Interviewer: What does the binder cover on this target, the DUF4258 domain-containing protein from Myxococcia?

Designer: A patch with two characters. One part is greasy: leucines and a valine on a strand and the neighboring helix, with backbone groups that can take part in hydrogen bonds. The other part is strongly acidic, with several aspartates in and around a loop and more acids along a helix. The binder, a minibinder of 93 residues, meets it with two helices and a loop.

Interviewer: Here are the sequences. The target: MDVTQPLKPPDARRLIGAILATGLVLLSDHAVKEMEKDDLDMGDALNVLRAGIVREPEWENGEWRYHVETPRMTFVIALESEATLVIVTAWRKKP
The starting binder, which is the first working design: NELVERIKKALEKLKEYFGGSGDAIDAIIERLEKAEDSPLMKKAEEKLAGISDEQLEEALKYIIEKKNTPPKGVSREEYQVLMQAFYQFAQNQ

Predicted complex (target, then binder):
Amino acid sequence: MDVTQPLKPPDARRLIGAILATGLVLLSDHAVKEMEKDDLDMGDALNVLRAGIVREPEWENGEWRYHVETPRMTFVIALESEATLVIVTAWRKKP
Amino acid sequence: NELVERIKKALEKLKEYFGGSGDAIDAIIERLEKAEDSPLMKKAEEKLAGISDEQLEEALKYIIEKKNTPPKGVSREEYQVLMQAFYQFAQNQ
């Protein structure tokens, strides 16, 4: 699977699941700061990545990014490889 | 898996530190034992081979306190790998 190309949501969903099972989930410096502001931790991230809805890829800052979300939280990720994803930012959604 | 044993020892010590949470920590230890041979735990063992038992204990304390940044002496990657292993296996199921 070529992560340099945009993945449709079902393929991204599948790759995220594989990375959760055998790969690495990393936080960017920006994500750490944003998560701290909204009282989010790695447990929240892993839960949303496991169970959340994956949206269509968006080209941002020179890479394809994916919004993964539940009604309460959004995590934005980049798929760095078939074995690693990076959480770029996150926030609690407002009612 | 050597990392699982190191984590179990650290969590036993942290039961005294946190008080009152002994049953929850015991459940975490049981889940970690079941994950001992998982690919993620084996990768974590390799990534965390370079930290001391004292650094591991402090990092686990930080994780339980929900801190997203590592204590001194533990790199960001080491801490994030430990967080992933802890949350994926200690809290799941």

Designer: One caution covers everything that follows: the structures and the binding effects are all computed, and none has been measured.

Interviewer: How does the starting binder sit in the model?

Designer: On its helix 3, Pro39 rests against the target's Thr22, and Lys43 hydrogen-bonds to the backbone of Thr22 and touches Leu24. In its loop, Lys66 forms a salt bridge with the target's Asp41, and Asn68 hydrogen-bonds to the backbone of Leu40. On helix 5, Arg76 pairs with the target's Asp29. Gln80, Gln84 and Gln88 reach backbone groups between Leu20 and Leu27, while Met83 and Tyr87 lie against Met42.

Interviewer: Start with Arg76 on helix 5. How would binding to the target shift if the binder took on R76H?

Designer: It would probably not shift; the mutant is predicted to bind about as well as the working design, which stays as it was. Arg76 makes a salt bridge with the target's Asp29, and His76 makes no steady contact with the target. The prediction suggests that this salt bridge contributes little overall.

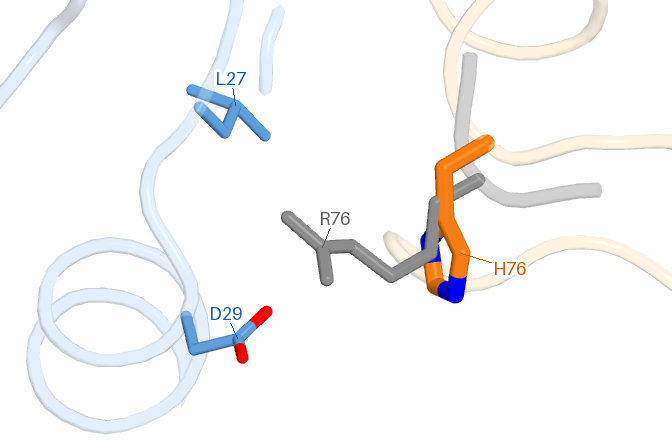
R76H on the binder, with the old side chain in gray, the new one in orange, and the target's Leu27 and Asp29 in blue. The close-ups each come from a single predicted structure, whose polar contacts are dashed; some don't hold up in repeat predictions, and the text doesn't count them.

Interviewer: Same position, but a greasy side chain. Does R76M leave the binding affinity of the binder intact?

Designer: Yes, predicted affinity is intact, and the working design is unchanged. The salt bridge with the target's Asp29 goes again, and Met76 only grazes Val32, one helical turn or so along. Since His76 and Met76 both come out level with arginine, a charge at this position looks dispensable in the model.

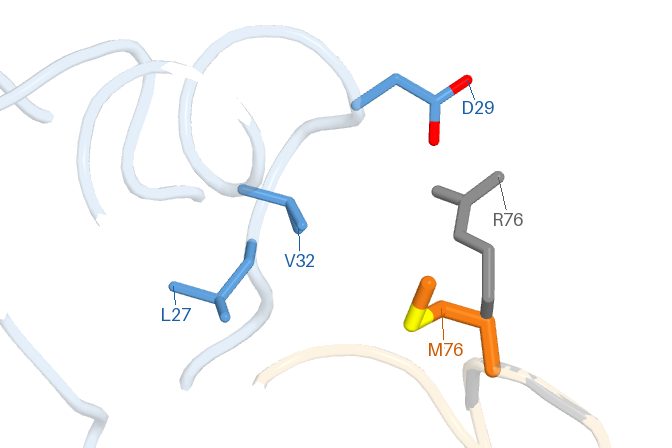
R76M on the binder, shown with Leu27, Asp29 and Val32 of the target.

Interviewer: Further along helix 5 is Tyr87. Rate Y87V: helps, hurts, or neutral?

Designer: Neutral, by prediction, so Tyr87 stays in the working design. Tyr87 lies against the target's Met42 and Gly43. Val87 is smaller but still touches Met42, and it reaches Leu46 in place of Gly43. A likely reason for the tie is that one nonpolar contact stands in for another. Lys66 also gains a closer contact with Asp41.

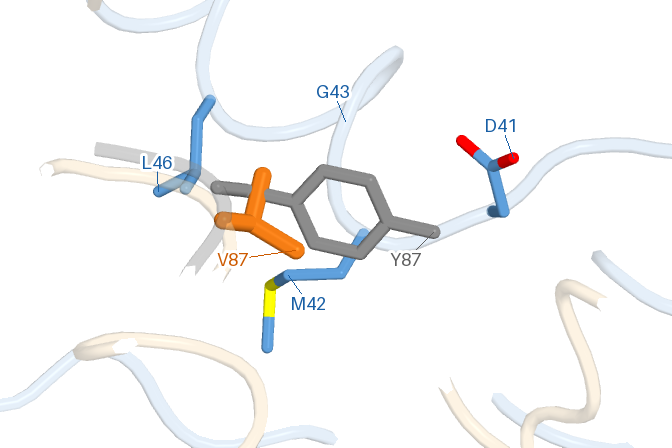
Y87V on the binder, shown with Asp41, Met42, Gly43 and Leu46 of the target.

Interviewer: Now helix 3. Does P39A bring about stronger binding than that of the working design?

Designer: No; predicted binding matches the working design, which carries on with Pro39. Proline touches the target's Thr22, and alanine touches the same residue. With the one contact kept, a small nonpolar side chain seems to be enough here.

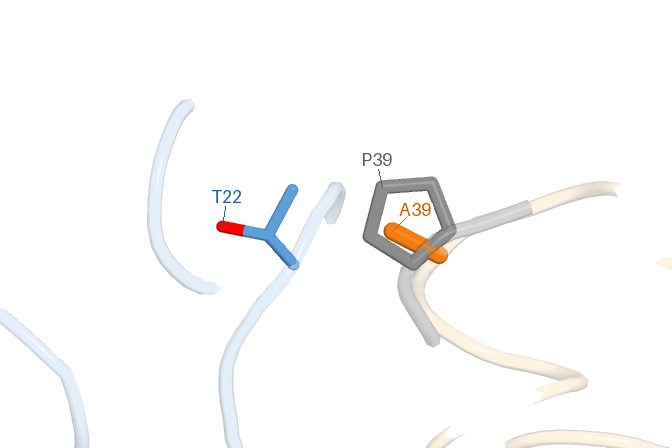
P39A on the binder, shown with Thr22 of the target.

Interviewer: Asn68 is in the binder's loop. How would binding shift if the binder took on N68D?

Designer: It would likely weaken, so the mutation is dropped. Asn68 hydrogen-bonds to the backbone of the target's Leu40. The model can't settle on a position for Asp68, so that bond can't be counted on. The swap also puts a negative charge near the target's acidic loop, and repulsion there is a plausible cause.

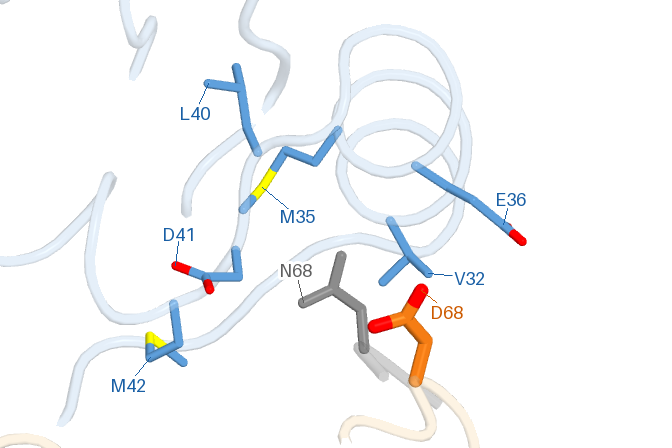
N68D on the binder, shown with Val32, Met35, Glu36, Leu40, Asp41 and Met42 of the target.

Interviewer: Two residues back is Lys66. Does K66E leave the binding affinity of the binder intact?

Designer: No, predicted affinity drops, and Lys66 is retained. Lysine forms a salt bridge with the target's Asp41. Glu66 places a negative charge close to that same aspartate, so attraction probably becomes repulsion. Elsewhere, Lys43 loses its hydrogen bond to the backbone of Thr22.

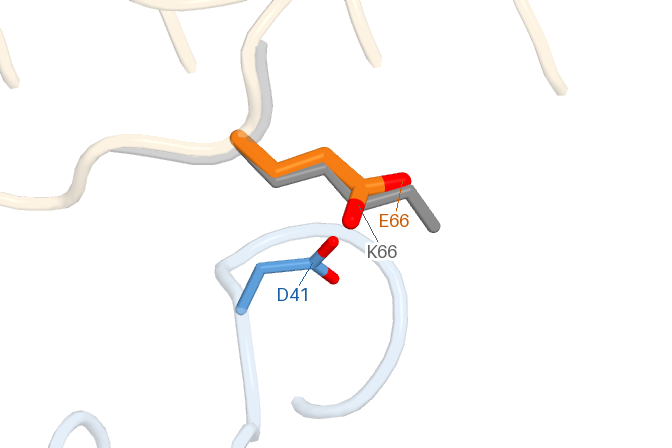
K66E on the binder, shown with Asp41 of the target.

Interviewer: What if the charge is removed rather than reversed? Rate K66M: helps, hurts, or neutral?

Designer: Hurts, and by a large margin in the predictions. The working design keeps Lys66. Methionine can't form the salt bridge with the target's Asp41, and the model gives it no reliable position. Losing a positive charge beside an acidic loop fits a decline. The contacts don't explain why methionine is predicted to fare even worse than glutamate.

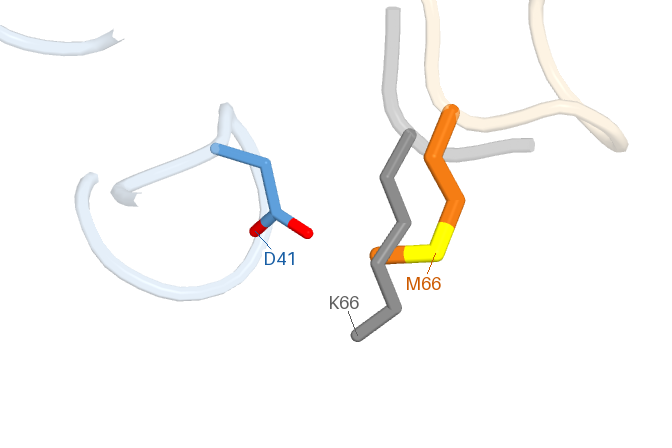
K66M on the binder, shown with Asp41 of the target.

Interviewer: Back to helix 3, this time with a charged residue. Does P39E bring about stronger binding than that of the working design?

Designer: No; the mutant is predicted to match it, and Pro39 stays. Glu39 still rests against the target's Thr22, just as proline does. Proline, alanine and glutamate all come out level, so this position appears tolerant of quite different side chains.

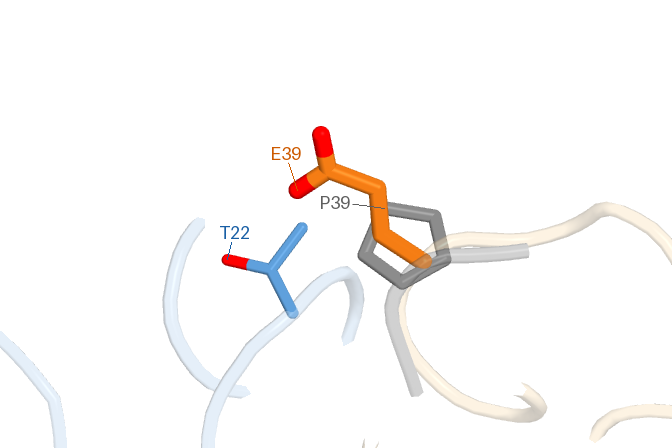
P39E on the binder, shown with Thr22 of the target.

Interviewer: Next to Asn68 in the loop is Thr69. How would binding shift if the binder took on T69S?

Designer: It would probably not shift, and the working design keeps Thr69. Threonine makes only slight contact with the target's Val32. Serine, also small and polar, grazes Val32 and Glu36. Around it, Lys43 gains a contact with Thr22 while Gln84 loses one with Leu24. Little is at stake in either version, which may be why they tie.

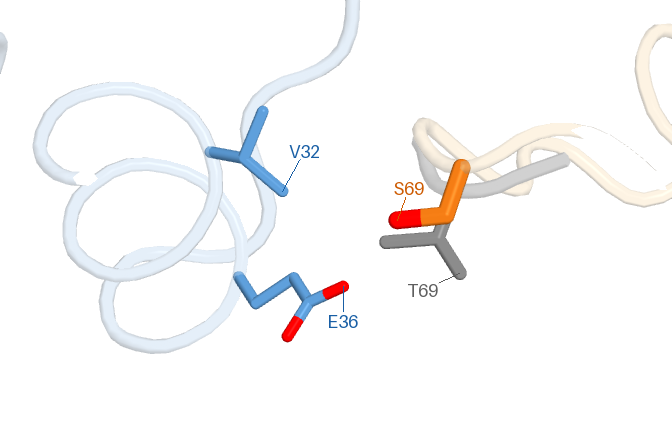
T69S on the binder, shown with Val32 and Glu36 of the target.

Interviewer: Lys66 once more, now with another positive residue. Does K66R leave the binding affinity of the binder intact?

Designer: No, affinity actually increases in the prediction, and Arg66 enters the working design. Lysine pairs with the target's Asp41 alone. Arginine forms salt bridges with Asp39, Asp41 and Asp44, and hydrogen-bonds to the backbone of Asp39. It does sit near a like charge, the target's Arg92, but the extra acidic partners probably outweigh that. Tyr87 also picks up a hydrogen bond to Asp41.

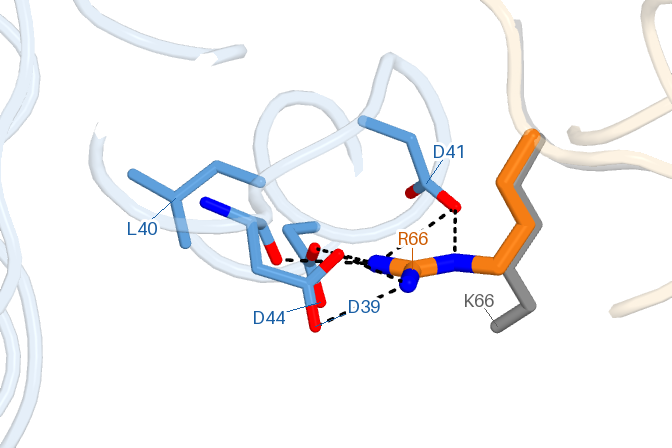
K66R on the binder, shown with Asp39, Leu40, Asp41 and Asp44 of the target.

Interviewer: With Arg66 in place, return to Thr69. Rate T69R: helps, hurts, or neutral?

Designer: Helps, according to the prediction, so the working design now carries both Arg66 and Arg69. Threonine hardly meets the target's Val32. Arginine lies firmly against Val32 and forms a salt bridge with Glu36. A longer, positively charged side chain next to an acidic helix residue is a reasonable explanation.

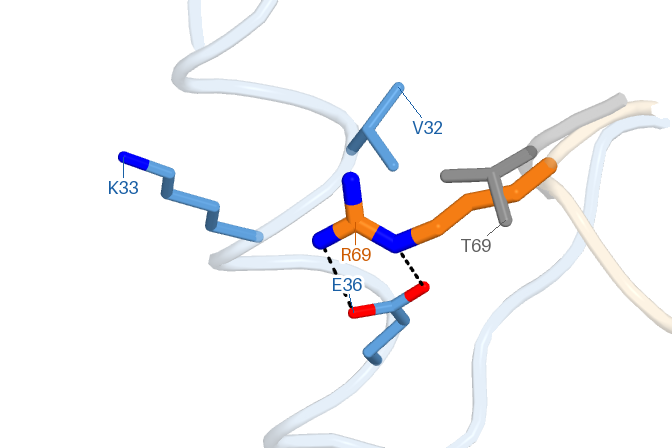
T69R on the binder, shown with Val32, Lys33 and Glu36 of the target.

Interviewer: Gln88 is near the end of helix 5. Does Q88I bring about stronger binding than that of the working design?

Designer: No; predicted binding matches it, and Gln88 remains. Glutamine hydrogen-bonds to the backbone of the target's Leu20. Isoleucine can't, and touches Leu46 instead. Nearby, Gln84 takes up a hydrogen bond to the Leu20 backbone but leaves Leu46, Asn68 gains one to the backbone of Met42, and Tyr87 loses its bond to Asp41. These gains and losses may roughly cancel.

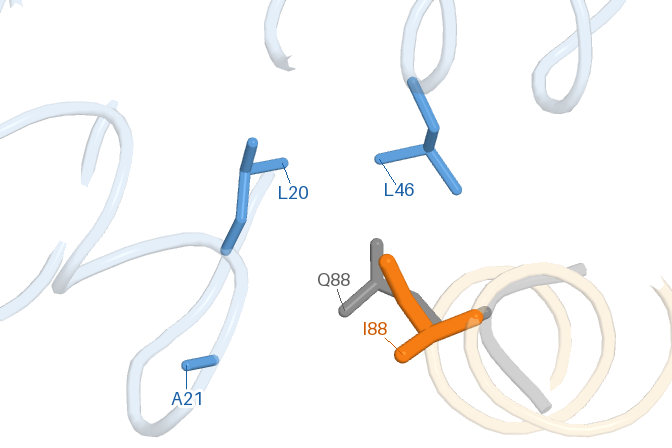
Q88I on the binder, shown with Leu20, Ala21 and Leu46 of the target.

Interviewer: Now test the new arginine in the loop. How would binding shift if the binder took on R69S?

Designer: It would probably not shift, and Arg69 stays in the working design. That is a surprise, because serine gives up the salt bridge with the target's Glu36 and keeps only a faint contact with Val32. Asn68 also loses its contact with Asp41. The contacts don't account for the tie, and it casts doubt on how much Arg69 adds.

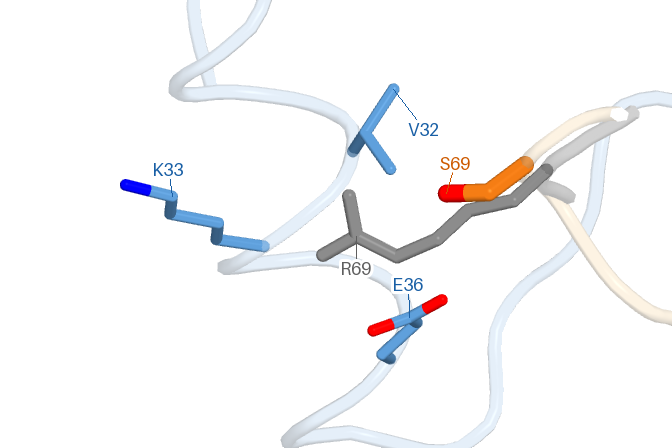
R69S on the binder, shown with Val32, Lys33 and Glu36 of the target.

Interviewer: Tyr87 again. Does Y87Q leave the binding affinity of the binder intact?

Designer: No, predicted affinity drops, and Tyr87 is kept. Tyrosine now hydrogen-bonds to the target's Asp41 and lies against Met42 and Gly43. Glutamine loses the hydrogen bond and the Met42 contact, touching Gly43 and Leu46 instead. Arg66 gains a contact with Asp41, but that doesn't make up the difference. A polar, non-aromatic side chain probably suits the nonpolar Met42 poorly.

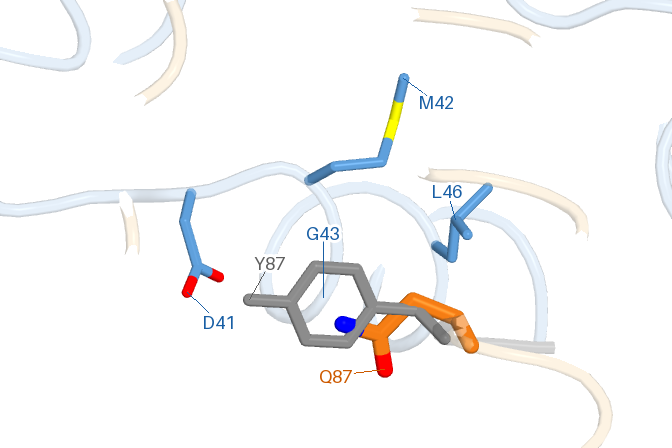
Y87Q on the binder, shown with Asp41, Met42, Gly43 and Leu46 of the target.

Interviewer: And a larger aromatic residue there? Rate Y87W: helps, hurts, or neutral?

Designer: Helps, in the prediction, and Trp87 joins Arg66 and Arg69 in the working design. Tryptophan gives up the hydrogen bond to the target's Asp41 but stays against Met42 and Gly43. Its larger aromatic surface may suit that spot better. Around it, Arg66 gains a contact with Asp41, and Asn68 gains a hydrogen bond to the backbone of Met42.

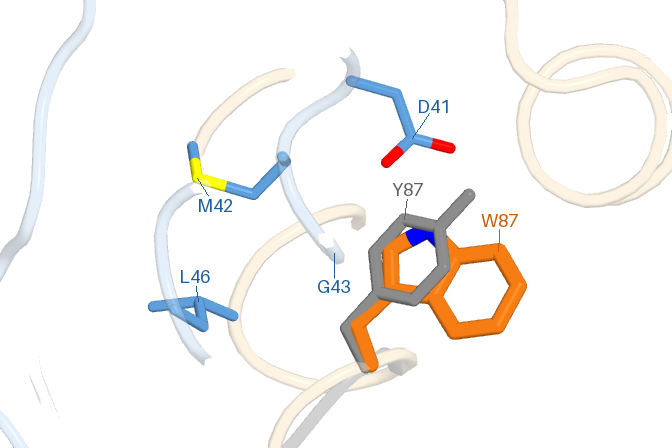
Y87W on the binder, shown with Asp41, Met42, Gly43 and Leu46 of the target.

Interviewer: Arg66 is now part of the design. Does R66N bring about stronger binding than that of the working design?

Designer: No, predicted binding weakens, and by a lot, so Arg66 stays. Arginine holds salt bridges with the target's Asp39, Asp41 and Asp44, plus a hydrogen bond to the backbone of Asp39. Asparagine, short and uncharged, only brushes Asp41. Asn68 also loses its Asp41 contact and its hydrogen bond to the backbone of Met42. Losing the positive charge is the likeliest cause.

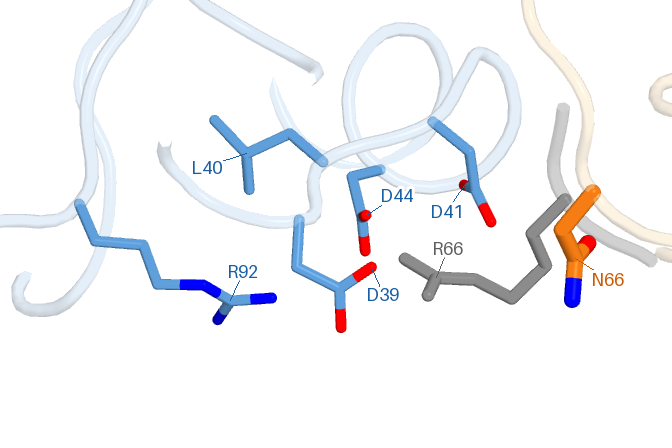
R66N on the binder, shown with Asp39, Leu40, Asp41, Asp44 and Arg92 of the target.

Interviewer: Over to Gln80, in the middle of helix 5. How would binding shift if the binder took on Q80N?

Designer: It would probably not shift, and the working design keeps Gln80. Glutamine hydrogen-bonds to the backbone of the target's Leu27 and touches that residue. Asparagine, a shorter side chain with the same amide group, hydrogen-bonds to the backbones of Val25 and Leu27 and touches Leu26. Keeping the amide probably keeps the match.

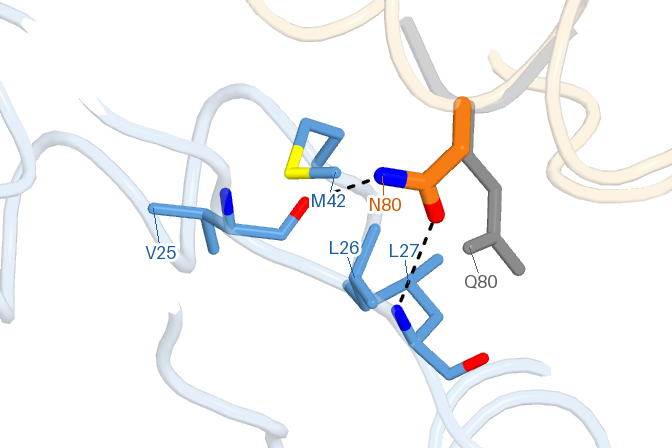
Q80N on the binder, shown with Val25, Leu26, Leu27 and Met42 of the target.

Interviewer: Where does that leave the design?

Designer: The best design carries K66R, T69R and Y87W together, and it is predicted to bind far better than the starting binder. Its sequence: NELVERIKKALEKLKEYFGGSGDAIDAIIERLEKAEDSPLMKKAEEKLAGISDEQLEEALKYIIERKNRPPKGVSREEYQVLMQAFWQFAQNQ

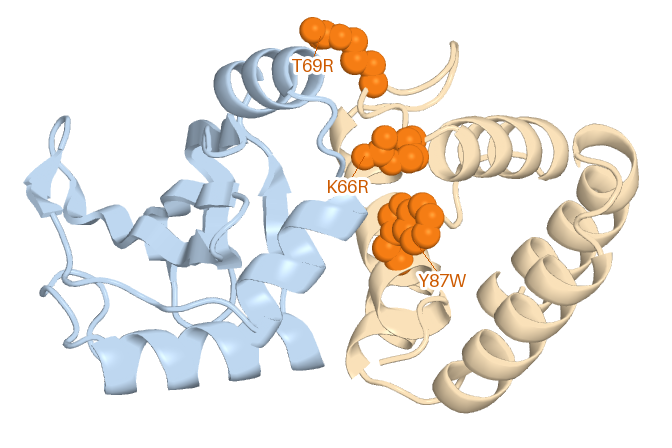
The whole complex, with the target in pale blue, the binder in pale orange, and the side chains that differ from the start as orange spheres.

Interviewer: What does this target want from a binder?

Designer: Above all, the predictions favor a positive charge at binder position 66, facing the target's Asp39, Asp41 and Asp44. Arginine is favored over lysine, while glutamate, methionine and asparagine all cost predicted binding. Position 87, against Met42 and Gly43, favors a broad aromatic side chain, with tryptophan ahead of tyrosine. Valine tied with tyrosine in the starting binder, but glutamine did worse later, so a polar residue is the one to avoid there.

Interviewer: And the rest of the interface?

Designer: At position 68, keep the neutral asparagine, which bonds to the backbone near the acidic loop; aspartate is predicted to weaken binding. Position 69 can use an arginine to reach Val32 and Glu36, but its benefit is uncertain, because serine later came out level with it. At position 80, an amide side chain suits the strand's backbone, whether glutamine or asparagine. Positions 39, 76 and 88 tolerated every change tried, so they are places to adjust other properties rather than to look for affinity. Lys43, Met83 and Gln84 also make contacts in the model, but they were never varied, so their importance is open. The general rule the predictions favor is to bring positive charge to the acidic loop, nonpolar aromatic surface to Met42, and no added negative charge beside those aspartates.